Student: The target is a bacterial DUF4242 domain-containing protein: MAKVLVMRYDKGKVPPSAVTDEFKKTLGGALGKYLEENPQVKFNGLYVNEEGTGICDWEAPDAQAVKKFIDSAGGSYDEIIAVDKLL

The starting minibinder is: MSEFLDRLRRAGLEEIAERIEEAARRLRRRGREVDEDILDKALFLIVALGVDSAEKIERAILN

This is the structural model for those sequences.
């Protein structure tokens, strides 16, 4: 398993107003249900800044596994990179 | 349905709510019952996977 980051500079941005407790609860429920059907990938979180730039944190066998999953759903992204947690 | 969309609108997510509403209309035209599980999946597709149209949401749910 590797840590994989999905970078969204332009495509698939999330509005900063989405960062509320209510939205986080709704998304958490959706995450659990959807990923039960797709055990090859694990979604760990979404980080969003004031400009709507997003970084999705995944665990998967490799970056290609995340790419295939997102592509199969018709999703979008700017970059998908495999990383190591240094600290 | 109305409660789910109301939550999104209260969070300022009107465009996402409209996209999910359109996807729900498309699914109902295909004879699909739209429950909270489907609405949750639609939200996940938009936010986590960057799916950007009701048509794509419909296809992803039907697959």
């Amino acid at each position: 398993m590797a840590k994989v980051l999905v970078m969204r500079y332009d495509k698939g941005k999330v509005p900063p107003s989405a960062v509320t407790d209510e939205f986080k609860k709704t998304l958490g429920g959706a995450l659990g249900k959807y990923l039960e059907e797709n055990p090859q990938v694990k979604f760990n979180g979404l980080y969003v800044n004031e400009e709507g730039t997003g970084i999705c944190d995944w665990e998967a066998p490799d970056a290609q596994a995340v790419k295939k999953f997102i592509d199969s759903a018709g999703g979008s992204y700017d970059e998908i990179i495999a990383v190591d947690k240094l600290l | 349905m109305s409660e789910f969309l109301d939550r999104l609108r209260r969070a300022g997510l009107e465009e996402i709510a409209e996209r999910i509403e359109e996807a729900a209309r498309r699914l109902r035209r295909r004879g699909r019952e739209v429950d909270e599980d489907i609405l949750d999946k639609a939200l996940f597709l938009i936010v986590a996977l960057g799916v950007d149209s009701a048509e794509k949401i419909e296809r992803a749910i039907l697959n």

Where do they meet?

Tutor: The binder's third helix lies against target helix residues including Leu27, Leu31 and Tyr34, and reaches strand residues Arg8, Phe43 and Trp58. All structures and binding outcomes here are computer predictions, not measurements.

Student: The first trial is p.Gly50Pro, in a binder loop whose glycine hydrogen-bonds through its backbone to target Ser76. Is it predicted to improve on the start?

Tutor: No, it is a large step backward, with no convincing bound arrangement. Proline lacks an amide hydrogen and restricts the backbone, which may disrupt the pairing with Ser76. The start remains the incumbent, the best design so far, on which each trial builds.

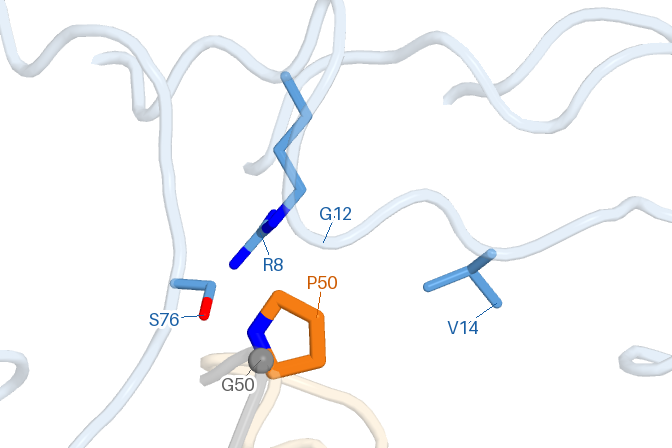
The p.Gly50Pro site, with the old residue gray, the new one orange, and target Arg8, Val14 and Ser76 blue. Only one of the repeated predictions is pictured each time, with dashes for its possible hydrogen bonds; the discussion ignores those that don't recur across predictions.

Student: In the binder's third helix, Ala48 touches target Phe43 and makes a backbone hydrogen bond to target Arg8. Is p.Ala48Ile an upgrade?

Tutor: Yes, a predicted upgrade, and it becomes the incumbent. Isoleucine keeps both contacts and adds target Leu27, Leu31, Leu46 and Trp58, while binder Val47 gains target Val14. It probably fills a hydrophobic pocket that alanine leaves partly empty.

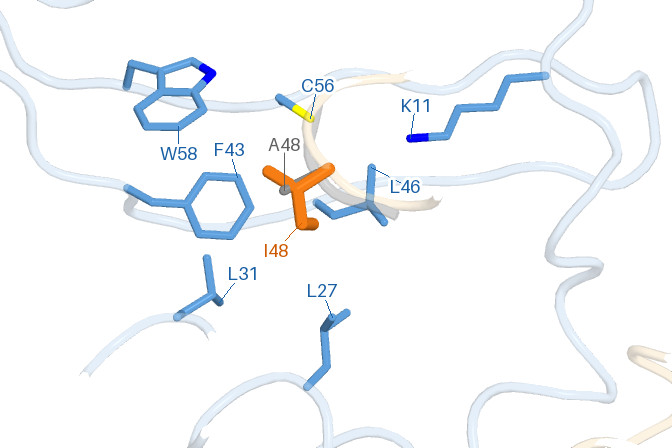
Mutation p.Ala48Ile among target Leu27, Leu31, Phe43, Leu46 and Trp58.

Student: Binder Gly50 still hydrogen-bonds to target Ser76. Suppose I say p.Gly50Leu would impair recognition. True?

Tutor: True, predicted recognition suffers severely, and no reliable complex emerges. Since leucine and proline both fail, the loop may need glycine's small size or its unusual backbone angles.

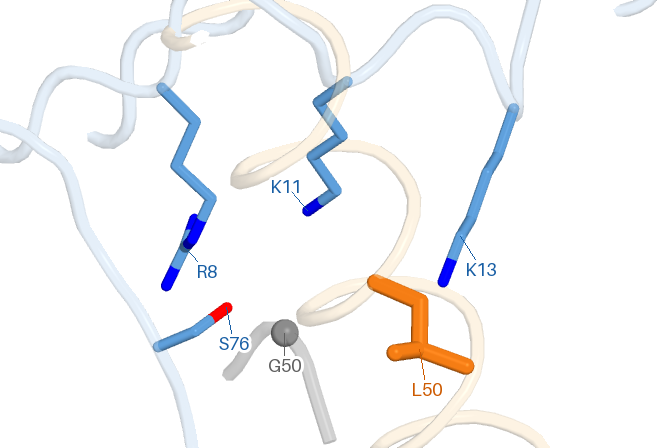
Mutation p.Gly50Leu, overlaid on the earlier design's pose, near target Arg8, Lys11, Lys13 and Ser76.

Student: Binder Ile48 sits among target Leu27, Leu31, Phe43, Leu46 and Trp58. Can trimming it with p.Ile48Val be regarded as beneficial?

Tutor: No, it is predicted to be inconsequential, so isoleucine stays. Valine retains only Phe43 and Trp58 and loses the bond to target Arg8, while binder Phe4 meets target Thr26 and binder Arg10 pairs with target Glu22. Those gains may compensate, or a compact branched side chain may suffice.

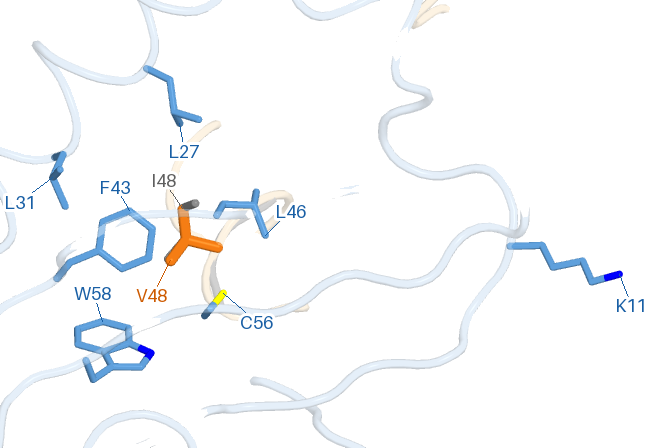
Mutation p.Ile48Val with target Leu27, Leu31, Phe43 and Trp58.

Student: Binder Leu49 rests against target Trp58 and Phe69, its backbone bonding to target Arg8 and Ser76. Is p.Leu49Glu predicted to be an improvement?

Tutor: No, a major step backward, leaving the binder's placement uncertain. Burying a negative charge between aromatic rings is probably too costly.

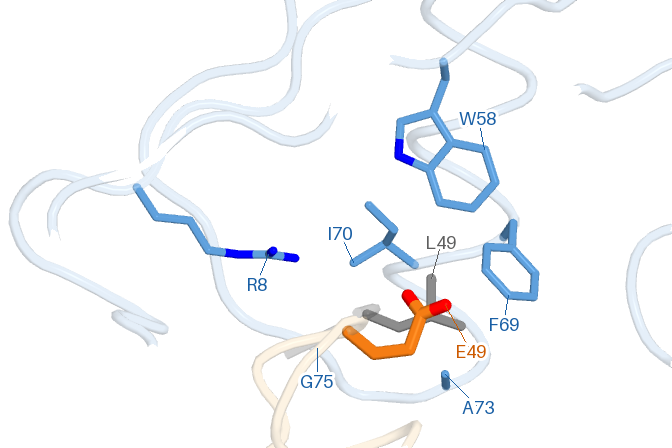
Mutation p.Leu49Glu beside target Arg8, Trp58 and Phe69.

Student: Binder Phe44 contacts target Leu31, Tyr34 and Leu35, while binder Leu45 grazes target Ala73. Is p.Phe44Tyr with p.Leu45Lys an upgrade?

Tutor: No, a steep predicted downgrade, without a dependable bound structure. Both mutations bring polar groups to a largely hydrophobic surface, a plausible cause, but their effects cannot be separated.

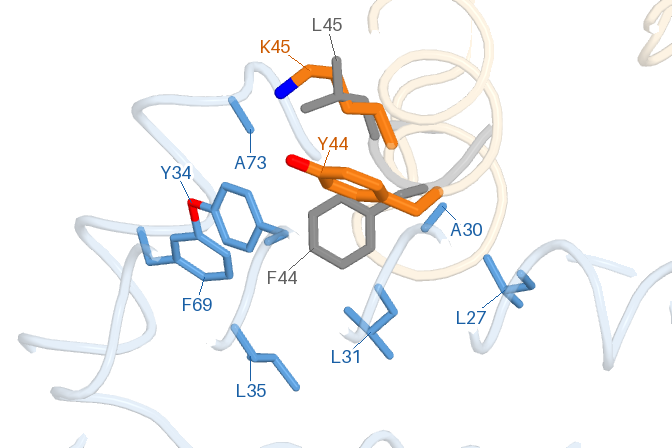
Mutations p.Phe44Tyr and p.Leu45Lys near target Leu31, Tyr34, Leu35 and Ala73.

Student: Binder loop residue Asp52 has no lasting contact with the target. Is it true that p.Asp52Gly would impair recognition?

Tutor: True, according to the prediction. Glycine makes no lasting contact either, and binder Asp40 even gains a salt bridge to target Lys33, so the contacts don't explain the loss. Perhaps the loop becomes too flexible.

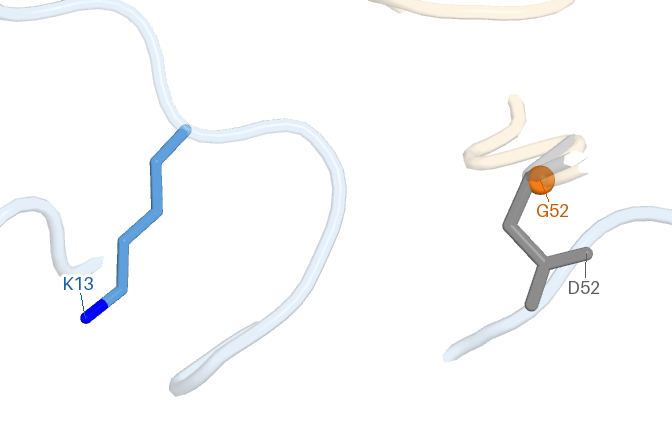
Mutation p.Asp52Gly with target Lys13.

Student: In the third helix, binder Asp37 forms a salt bridge with target Lys33 and a backbone hydrogen bond to target Tyr34; binder Asp40 touches target Ala30. Is p.Asp37Glu with p.Asp40Ser beneficial for engagement?

Tutor: No, the pair is predicted to be detrimental. Glu37 only brushes Lys33, while Ser40 keeps Ala30. Binder Val47 loses target Val14, though binder Phe4 and Ala60 gain target Thr26 and Ala73, respectively. The lost salt bridge may matter, but this trial isolates neither mutation.

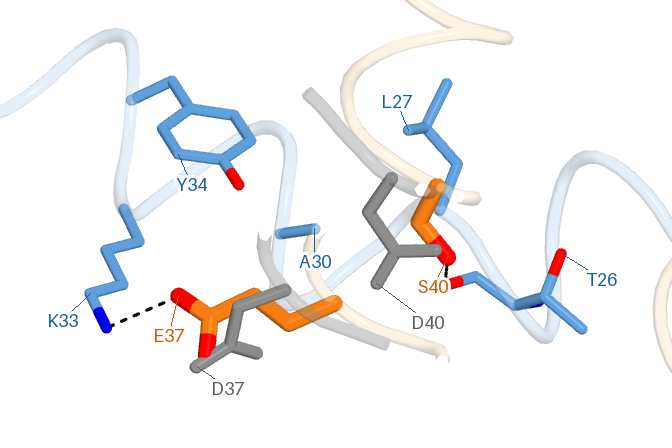
Mutations p.Asp37Glu and p.Asp40Ser facing target Ala30, Lys33 and Tyr34.

Student: Binder Lys41 leans on target Tyr34, and binder Leu49 on target Trp58 and Phe69. Is p.Lys41Arg with p.Leu49Phe expected to improve on the incumbent?

Tutor: No, it is roughly equal, and neither is kept. Arg41 has no persistent contact. Phe49 preserves the backbone bonds and Phe69, trading Trp58 for target Leu31, Tyr34, Ile70 and Ala73. Elsewhere, binder Arg7 and Leu13 lose packing against target Glu22 and Phe23. A nonpolar ring seems tolerated, with gains and losses perhaps cancelling.

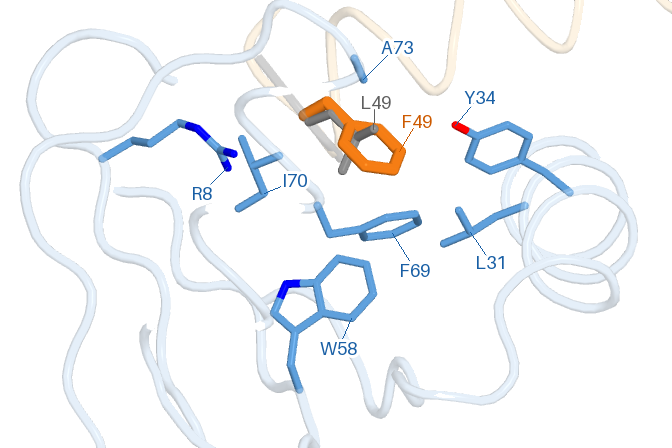
Mutation p.Leu49Phe among target Leu31, Tyr34, Trp58, Phe69 and Ile70.

Student: Binder loop residue Leu13 touches target Ala18 and Phe23; binder Leu43, in the third helix, touches target Phe23 and Leu27. Is p.Leu13Tyr with p.Leu43Tyr an upgrade?

Tutor: No, a computed downgrade. Tyr13 adds target Val14 and hydrogen bonds to the backbone of target Ala18 and Val19, but Tyr43 loses Phe23. Extra contacts need not mean a better fit, and either ring may be too bulky.

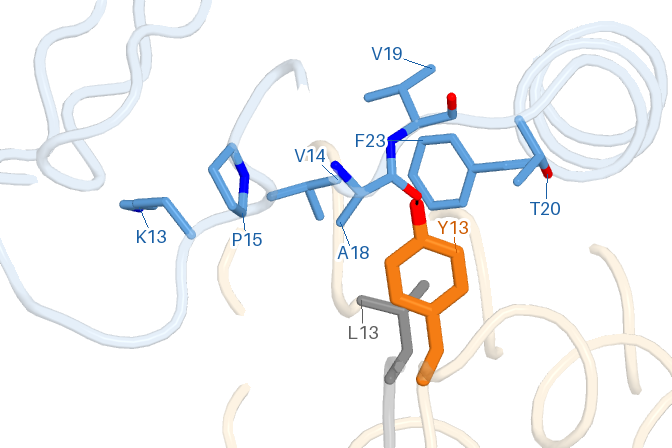
Mutation p.Leu13Tyr beside target Val14, Ala18, Val19 and Phe23.

Student: Back to binder Leu49, against target Trp58 and Phe69. I propose that p.Leu49Tyr would impair recognition. True?

Tutor: True, the predicted damage is severe, and the binder finds no trustworthy placement. Phenylalanine is tolerated here, at least alongside p.Lys41Arg, so the likely trouble is fitting tyrosine's hydroxyl into a nonpolar space.

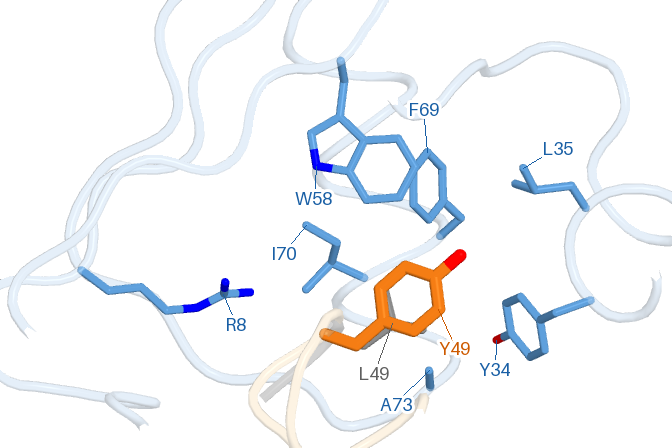
Mutation p.Leu49Tyr with target Tyr34, Trp58, Phe69 and Ile70.

Student: Binder Asp40 lies against target Ala30. Can p.Asp40Pro be considered beneficial?

Tutor: No, it is modelled as detrimental. Proline touches target Thr26 instead, as does binder Phe4, and binder Ala60 gains target Ala73. Proline may distort the helix, and removing an acid near target Lys33 could also matter.

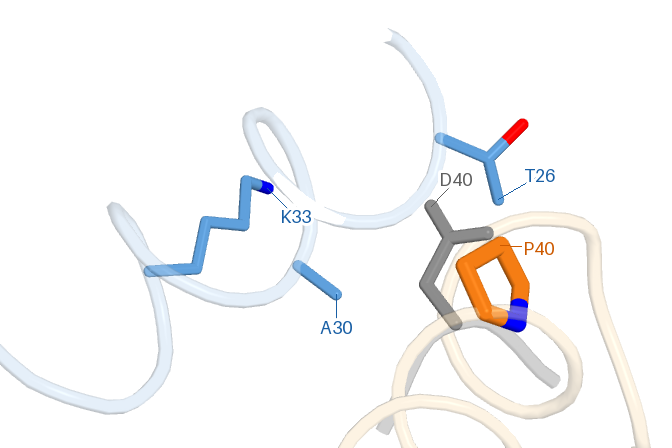
Mutation p.Asp40Pro near target Thr26, Ala30 and Lys33.

Student: Binder Ile48 occupies the pocket of target Leu27, Leu31, Phe43, Leu46 and Trp58. Is p.Ile48Met a predicted improvement?

Tutor: No, a step backward. Methionine keeps the backbone bond to target Arg8 but touches only Phe43 in the pocket. A flexible, unbranched chain apparently fits less well than isoleucine or valine.

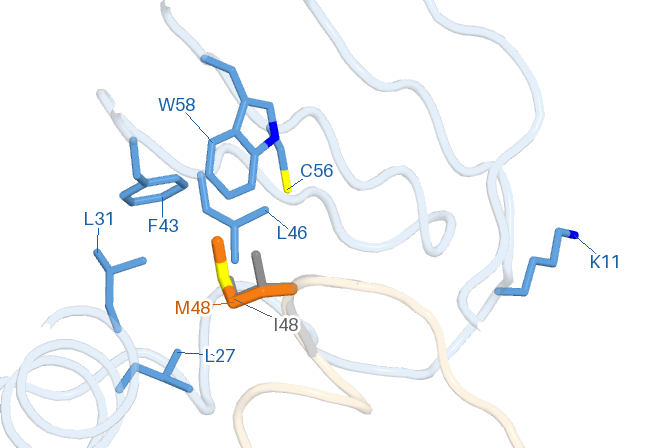
Mutation p.Ile48Met among target Leu27, Leu31, Phe43 and Trp58.

Student: With binder Ile48 still in that pocket, is p.Ile48Trp an upgrade?

Tutor: No, a drastic predicted downgrade, with no well-defined complex. The double ring probably exceeds the space available, so shape seems to matter as well as hydrophobicity.

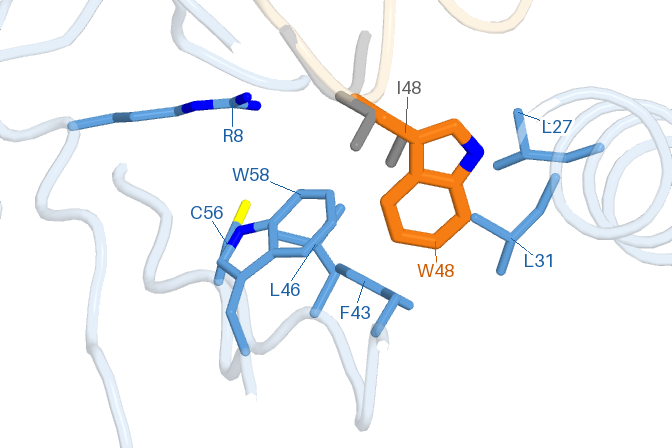
Mutation p.Ile48Trp with target Arg8, Phe43, Leu46 and Trp58.

Student: In the binder's first helix, Ala11 touches target Ala18; in its second, Glu21 has no stable target contact. Together, p.Ala11Leu and p.Glu21Arg would impair recognition. True?

Tutor: Not true; predicted recognition improves, and both join the incumbent. Leu11 reaches target Thr20 and Phe23, while Arg21 has no stable contact either. The gain comes despite binder Arg7 losing its salt bridge to target Glu22 and binder Arg19 nearing the like charge of target Lys13. Added hydrophobic coverage is a plausible reason, but neither mutation can be credited alone.

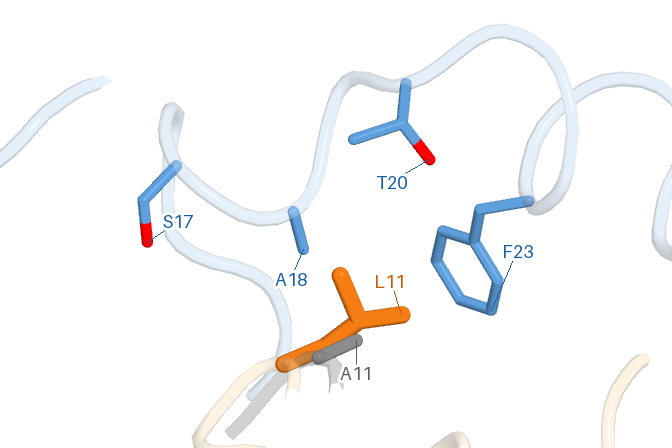
Mutation p.Ala11Leu beside target Ala18, Thr20 and Phe23.

Student: Binder Leu45 now touches target Tyr34, and binder Leu49 touches target Tyr34, Trp58 and Phe69. Does p.Leu45Pro with p.Leu49Ile benefit engagement?

Tutor: No, it is predicted to be highly detrimental, and no credible binding mode appears. Proline may break the third helix, or isoleucine's branching may fit poorly; either could be responsible.

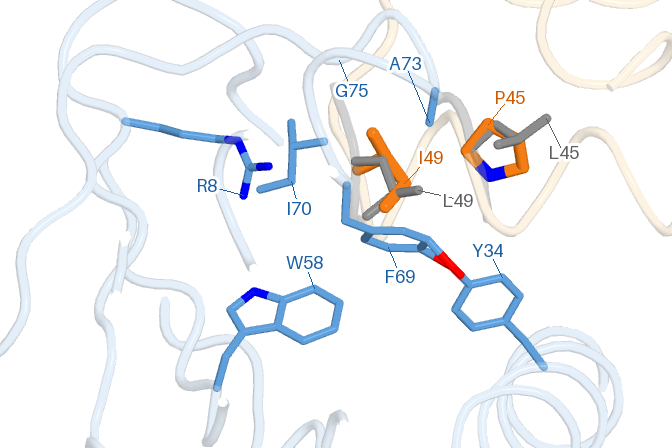
Mutations p.Leu45Pro and p.Leu49Ile near target Tyr34, Trp58 and Phe69.

Student: Binder Asp40 still contacts target Ala30. Is p.Asp40Ser alone predicted to improve on the incumbent?

Tutor: No, it is a step backward. Serine keeps Ala30 and binder Ala60 gains target Ala73, so contacts offer no clear explanation. Both serine and proline remove a negative charge, which may help attract target Lys33 even without a steady salt bridge.

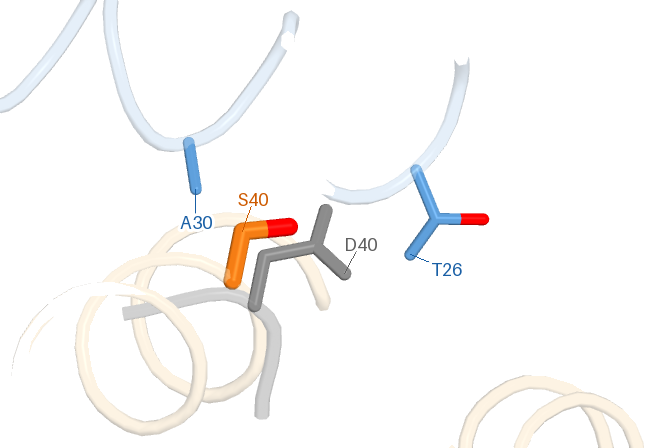
Mutation p.Asp40Ser with target Thr26 and Ala30.

Student: Binder Phe44 lies against target Leu31, Tyr34 and Leu35. Is p.Phe44Met an upgrade?

Tutor: Yes, a predicted upgrade, and it is kept. Methionine holds Leu31 and Tyr34 and exchanges Leu35 for target Ala30. Binder Arg7 regains its salt bridge to target Glu22, binder Ile48 regains target Leu31, and binder Asp40 shifts from target Ala30 to Thr26. The flexible chain may let the helix settle more comfortably.

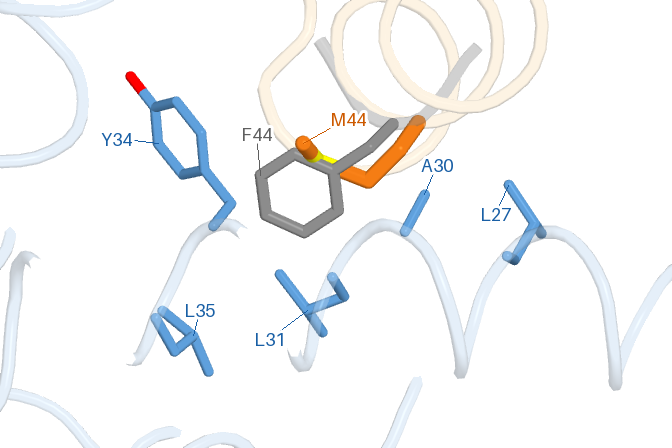
Mutation p.Phe44Met among target Ala30, Leu31, Tyr34 and Leu35.

Student: Which design is best overall?

Tutor: The one carrying p.Ala11Leu, p.Glu21Arg, p.Phe44Met and p.Ala48Ile, predicted to bind far better than the start: MSEFLDRLRRLGLEEIAERIREAARRLRRRGREVDEDILDKALMLIVILGVDSAEKIERAILN

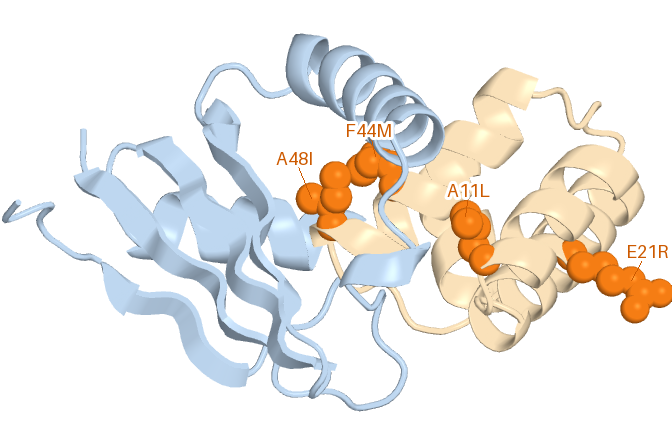
The final complex, with the target pale blue, the binder pale orange, and side chains that differ from the start as orange spheres.

Student: So what does this target want from a binder?

Tutor: The predictions favor a closely fitted hydrophobic face on the binder's third helix. Position 48 suits isoleucine or valine, against target Phe43 and Trp58. Position 49 suits leucine, or perhaps phenylalanine, against target Phe69, and position 44 does better with methionine than phenylalanine. Binder Gly50 should stay, as the backbone from 48 to 50 bonds to target Arg8 and Ser76.

Around that core, they favor binder leucines at 11, 13 and 43, near target Ala18 and Phe23, and Asp37 paired with target Lys33, though that evidence comes from paired mutations. They also favor keeping binder Asp40 and Asp52, despite their sparse contacts.

They disfavor glutamate or tyrosine at 49, methionine and especially tryptophan at 48, proline in the third helix or at 50, and polar groups introduced at 44 and 45 together.